The target is a DUF4411 family protein from Lactobacillaceae.

Target sequence: MSGYLIDSNILIVSNRNYRQDYFPVVWDFFKNNQDVYISNYVYDELLKLNDDLCQWTKNNYKNRVLPLEDSVTEYTKVINYVVSSGKWKPAGYEQWSNDVDKADPWLIAYALKHGFTIVTDENNTGPNGGSTNNEPKIPFVASYFKVDTINFWELLNRKHFKAQ

Starting minibinder sequence: GEEEEEDPLEVVIQVLVKILEPILRQLGKDDGIDEEEVEEIIEYLEEKLEQAENPEDIEEVVEEFVEFRR

All structures and binding outcomes described here are computed predictions, not measurements.

## Round 1: E63D and F65L

The binder mutations E63D and F65L, both in helix 3, are disfavored by the calculation. L65 reaches target V72, which F65 does not, while the shorter D63 gives up a marginal contact with target T73. Elsewhere, binder V12 loses target I79 and V83, and binder P55 loses its backbone hydrogen bond to target N80. These losses may outweigh the local gain, and the starting design remains the incumbent.

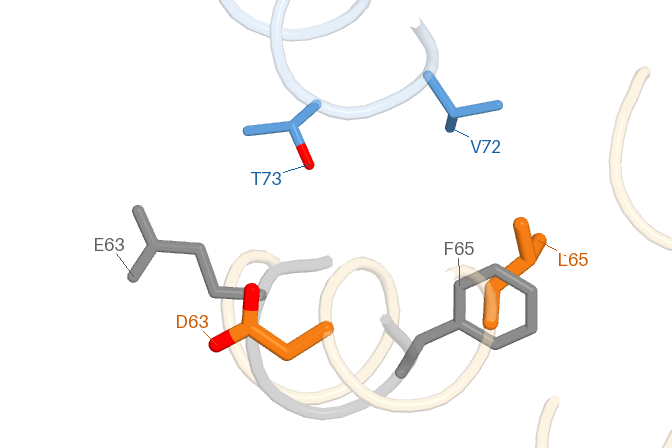
Binder mutations F65L and E63D near target V72 and T73, with old side chains in gray, new ones in orange and target residues in blue. Dashes in these pictures mark polar contacts in a single prediction; a bond that most other predictions lack is treated as absent in the text.

## Round 2: P8S and V12Y

The calculation strongly disfavors P8S with V12Y in helix 1. In the incumbent, P8 rests against target S84, and V12 fits among target I79, N80 and V83. The mutant cannot be placed reliably on the target, so its contacts are unknown. Crowding by the much larger tyrosine is plausible but unproven.

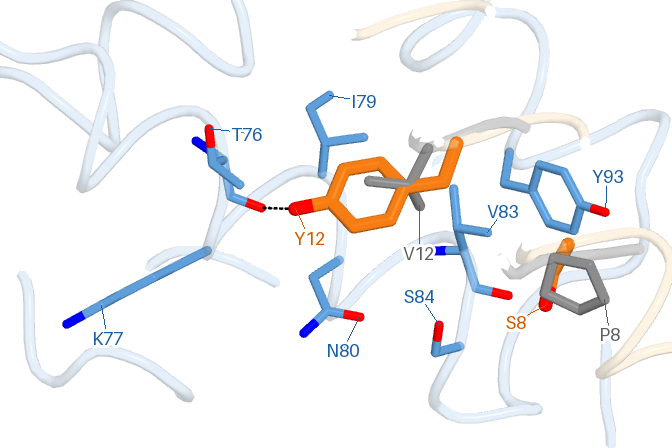
V12Y and P8S with target T76, K77, I79, N80, V83, S84 and Y93.

## Round 3: V12I and V62S

V12I in helix 1 and V62S in helix 3 are together strongly disfavored. I12 keeps target N80 but loses the nonpolar I79 and V83. S62 retains target V72 and hydrogen-bonds to T73, but leaves T76. Binder P55 also detaches from target N80, and binder E59 from target K77. The new hydrogen bond appears to be poor compensation for the lost packing.

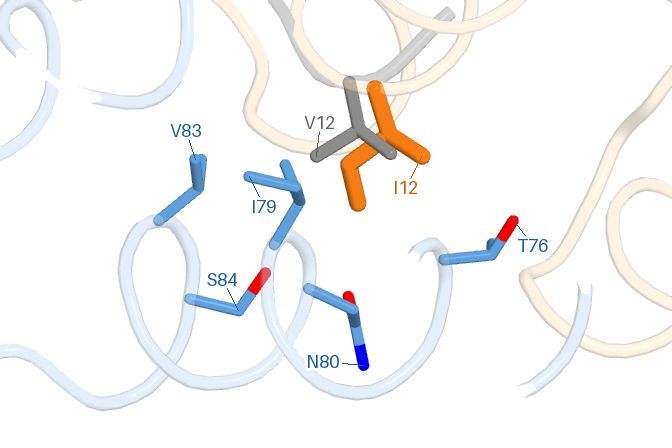
V12I with target T76, I79, N80, V83 and S84.

## Round 4: P8F and P55Q

The pair P8F and P55Q is disfavored. The larger F8 covers target V83 as well as S84. In helix 3, however, Q55 only grazes target T76 and N80, where proline lay against N80 and made a backbone hydrogen bond to it. Binder E59 also loses target K77 and N80, suggesting that this end of helix 3 loosens.

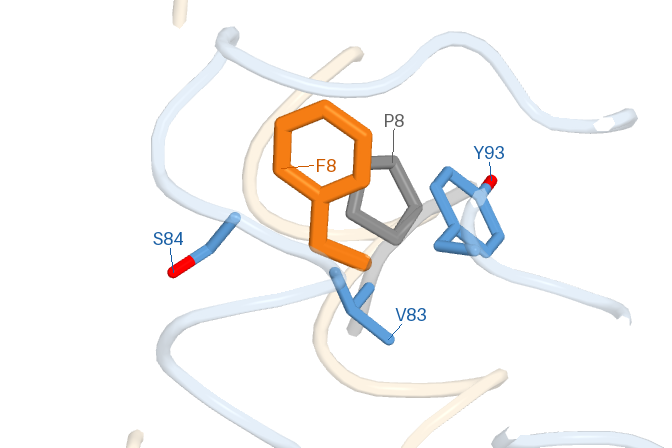
P8F with target V83, S84 and Y93.

## Round 5: P55I and E59R

Combining P55I with E59R is disfavored by the calculation. I55 stays against target N80, without the backbone hydrogen bond. E59 lay along target K77 and hydrogen-bonded to N80, whereas R59 finds no lasting partner. A positive charge beside the target's lysine is a likely liability, though the two mutations are not separated here.

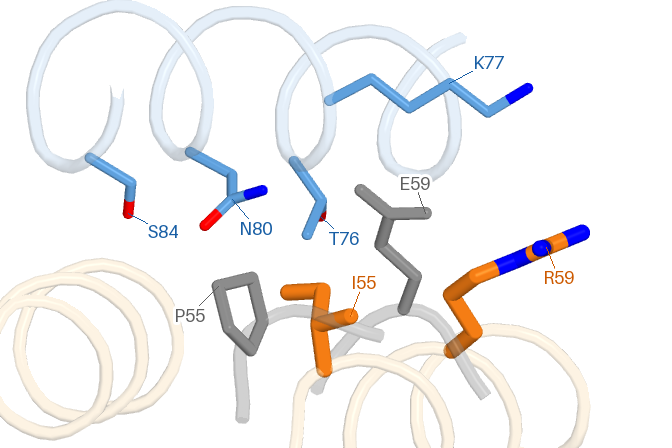
P55I and E59R with target T76, K77, N80 and S84.

## Round 6: P8Q and E63A

With P8Q and E63A, the calculation shows no clear preference. Q8 trades proline's contact with target S84 for one with V83, and hydrogen-bonds to the V83 backbone. A63, like the glutamate before it, only brushes target T73. Both mutations appear tolerated, but neither is retained.

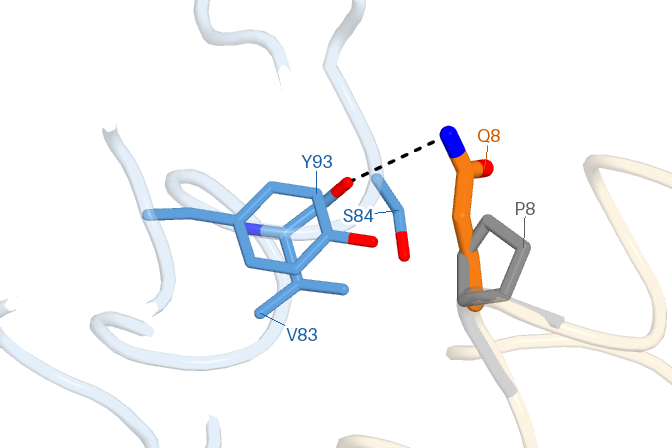
P8Q with target V83, S84 and Y93.

## Round 7: Q14D and I19V

The calculation favors Q14D with I19V, both in helix 1. Position 14 has no persistent partner on the target before or after. V19 keeps isoleucine's contacts with target Y75, V100 and W106, and binder L16 now reaches Y75 too. The smaller side chain may let the helix settle against this hydrophobic patch, although D14 could contribute indirectly. Both mutations enter the incumbent.

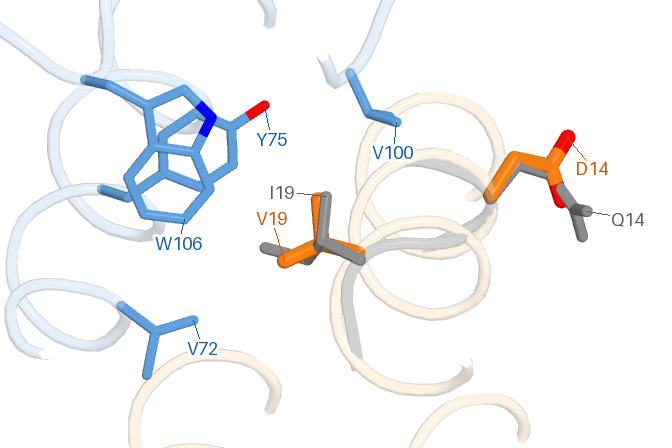
I19V and Q14D with target V72, Y75, V100 and W106.

## Round 8: E59I and R70H

E59I, paired with R70H at the binder's C terminus, is disfavored. I59 lies against target T76 and K77, but can neither hydrogen-bond to N80 nor complement the lysine's charge. Position 70 stays out of the interface. Helix 1 also suffers, with V11, V12 and L16 losing target Y93, I79 and Y75, respectively.

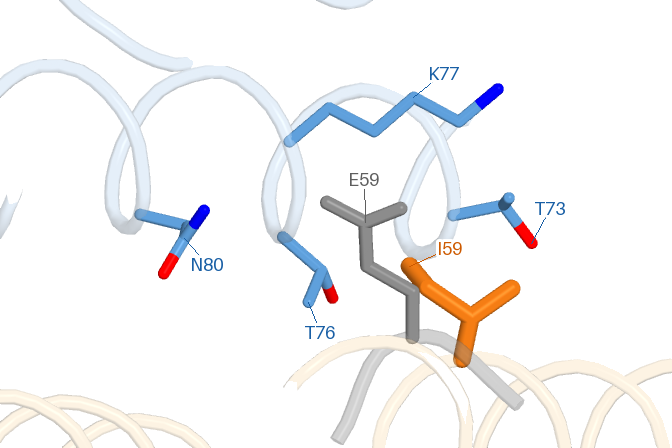
E59I with target T73, T76, K77 and N80.

## Round 9: E59M and V62T

E59M and V62T form a strongly disfavored pair. M59 touches target T76 and K77 but forfeits the hydrogen bond to N80. T62 keeps valine's contacts with target V72 and T76 and adds a hydrogen bond to T73. Meanwhile, binder V11 loses target Y93, and binder V12 loses target I79 and V83. As in round 3, a hydroxyl at position 62 accompanies poorer packing elsewhere, though its own effect is not isolated.

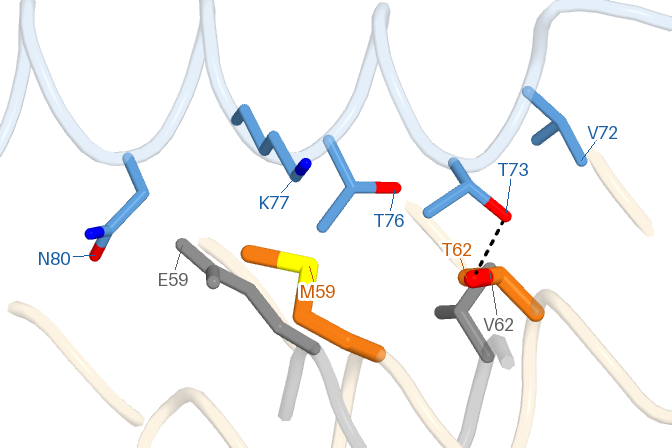
V62T and E59M with target V72, T73, T76, K77 and N80.

## Round 10: V15T and L16F

In the middle of helix 1, V15T with L16F is strongly disfavored. The incumbent's V15 sits among target Y75, I79 and S97, and its L16 against target Y75 and T76. No dependable binding arrangement emerges for the mutant. Added polarity at 15, added bulk at 16, or both could be responsible.

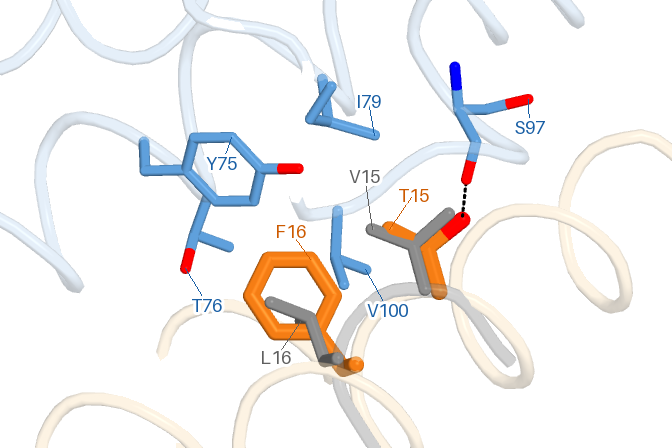
V15T and L16F with target Y75, T76, I79, S97 and V100.

## Round 11: V11I and I23H

The calculation disfavors the helix 1 mutations V11I and I23H. I11 meets target V83 and Y93 just as valine does, and H23 takes isoleucine's place against target E69. The partners are unchanged, so the contacts do not explain the result.

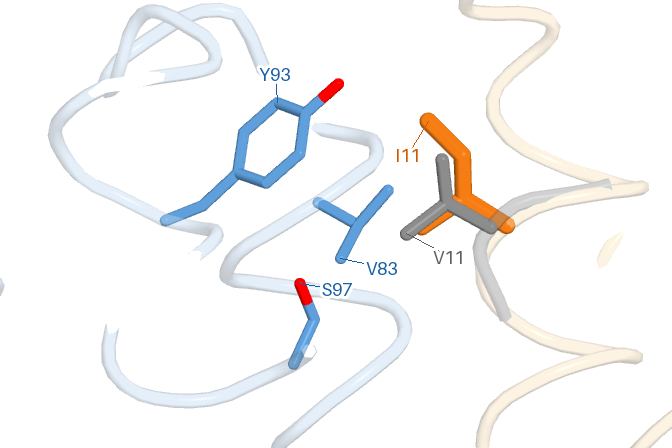
V11I with target V83, Y93 and S97.

## Round 12: P8Q and R69V

P8Q, this time with R69V in helix 3, is favored. Q8 again moves from target S84 to V83 and hydrogen-bonds to its backbone, while binder position 69 remains away from the target. Binder L20 gains target V72, and binder I23 loses target E69. Since P8Q made little difference in round 6, the glutamine alone cannot be credited. Both mutations are carried forward.

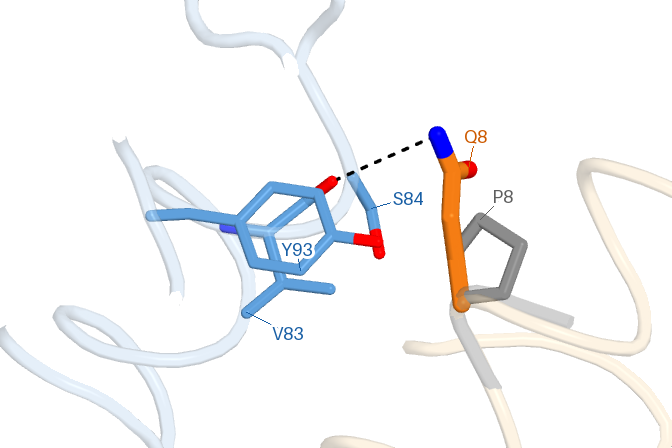
P8Q with target V83, S84 and Y93.

## Round 13: Q8I and V15S

Q8I together with V15S is strongly disfavored by the calculation. I8 spreads over target V83, S84 and Y93 but gives up the hydrogen bond to the V83 backbone. S15 hydrogen-bonds to the backbone of target S97, yet no longer reaches Y75 or I79. The cost may come from losing the polar anchor and the nonpolar packing at once.

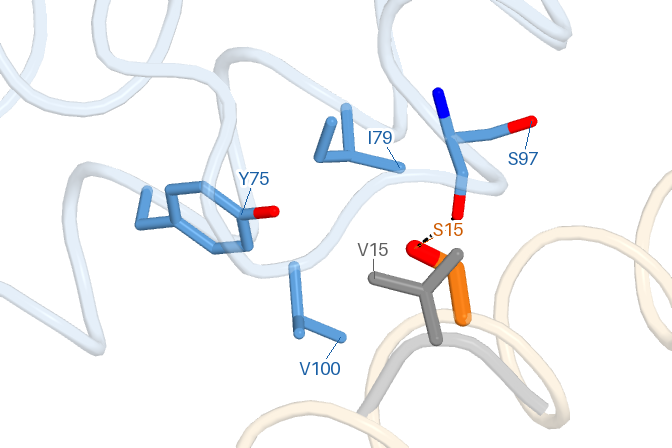
V15S with target Y75, I79, S97 and V100.

## Round 14: V62A and E63A

The double mutation V62A and E63A is neither favored nor disfavored. A62 keeps target V72 and T76 and adds T73, to which the A63 backbone now hydrogen-bonds. Binder F65 gains target V72, while binder L16 and L20 lose target T76 and V72, respectively. A small nonpolar residue seems sufficient at position 62, but the incumbent stands.

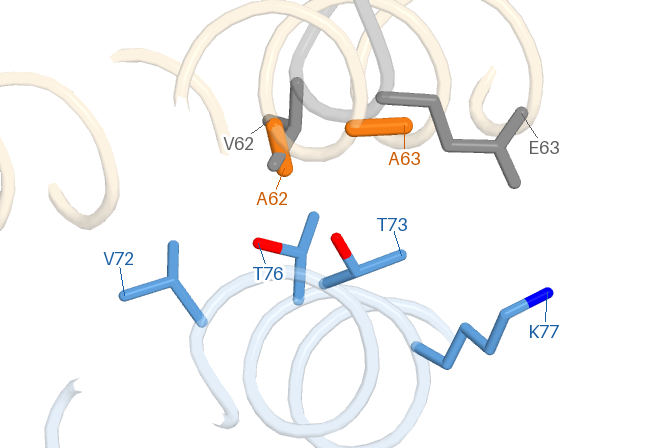
V62A and E63A with target V72, T73, T76 and K77.

## Round 15: P22K and P55I

P22K in helix 1, combined with P55I, is favored by the calculation. P22 made no lasting contact, whereas K22 forms a salt bridge with target D101. Removing a proline may also regularize the helix, where V19 gains target V72 and I23 gains target L68 and E69. I55 stays against target N80. The backbone-mediated hydrogen bonds at binder positions 8 and 55 are lost, as is the contact between binder V12 and target I79. Both mutations join the incumbent, and P55I's different fate in round 5 suggests that its companion matters.

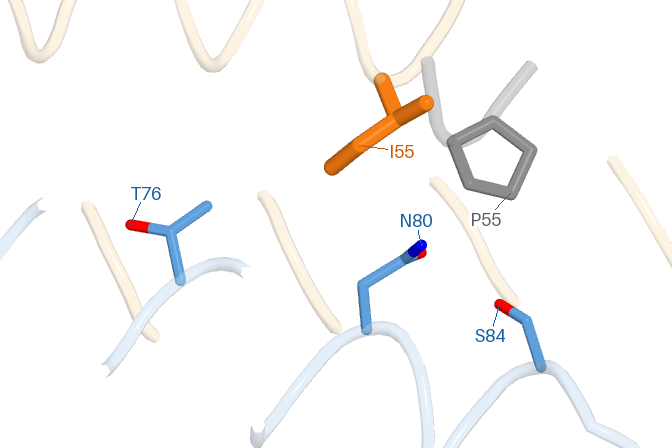
P55I with target T76, N80 and S84.

## Round 16: K22N and V66H

The calculation is essentially indifferent to K22N with V66H. N22 loses the salt bridge and only skims target V100 and D101. In helix 3, H66 hydrogen-bonds to target T73, which valine hardly reached, and binder F65 gains target E69. Either these gains offset the loss or the salt bridge matters little. The incumbent is kept.

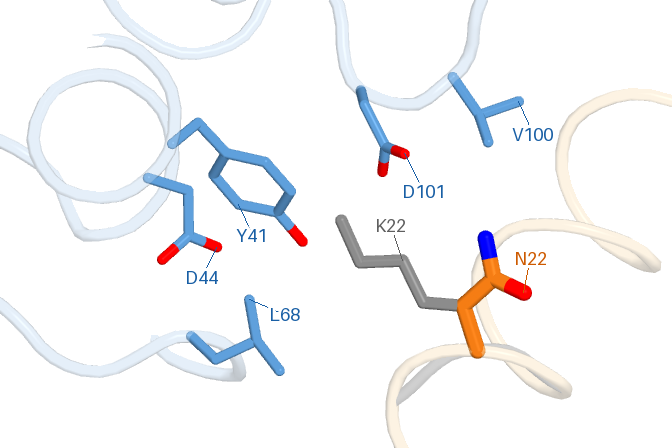
K22N with target Y41, D44, L68, V100 and D101.

## Round 17: V15S and K18R

V15S with K18R leaves the computed outcome about level, and neither is adopted. S15 again exchanges target Y75 and I79 for a hydrogen bond to the S97 backbone. R18 leaves target V100, contacts N98 and bonds to the same S97 backbone. Binder Q8 recovers its hydrogen bond to target V83, and binder K22 gains target Y41 and V100. These additions may explain why serine is tolerated here but not in round 13.

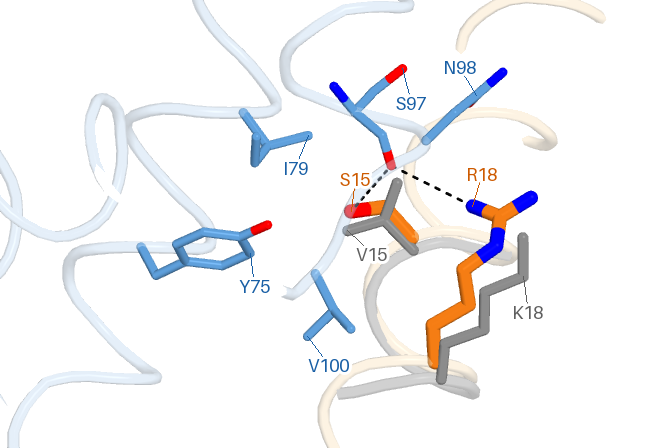
V15S and K18R with target Y75, I79, S97, N98 and V100.

## The final design and the target's preferences

The best design is the incumbent from round 15, carrying P8Q, Q14D, I19V, P22K, P55I and R69V. The calculation strongly favors it over the start and models its interface with confidence.

Final sequence: GEEEEEDQLEVVIDVLVKVLEKILRQLGKDDGIDEEEVEEIIEYLEEKLEQAENIEDIEEVVEEFVEFVR

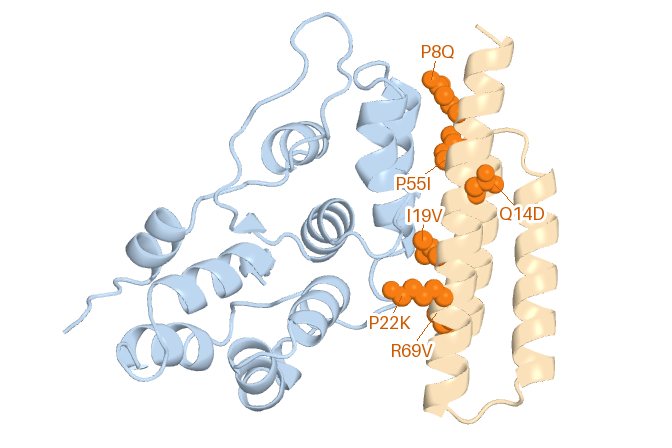
The final complex, with the target in pale blue, the binder in pale orange and side chains that differ from the start as orange spheres.

The predictions favor compact nonpolar side chains along binder helix 1. In the final model, V11 meets target V83 and Y93, V12 meets V83, V15 meets Y75, I79 and S97, and V19 meets V72, Y75, V100 and W106. Longer residues suit the edges. Binder Q8 lies against target V83 and S84, K18 against V100, and I23, Q26 and L27 over the L68–E69 loop. Binder K22 pairs with target D101, although a design with asparagine there fares similarly.

On helix 3, the predictions favor glutamate at 59, which forms a salt bridge with target K77 in the final model. Position 62 suits a small nonpolar residue, valine or alanine, against target V72 and T73. Binder F65 adds to the V72 contact, and position 55 accepts proline or isoleucine against target N80.

The calculation disfavors designs that enlarge binder positions 11, 12 or 16, replace E59, or put a hydroxyl at 62, and it tolerates a polar residue at 15 only in one setting. Because every round combines mutations, these are trends rather than isolated effects. Overall, the predictions favor close nonpolar packing bordered by complementary charges, and a new hydrogen bond does not reliably make up for lost packing.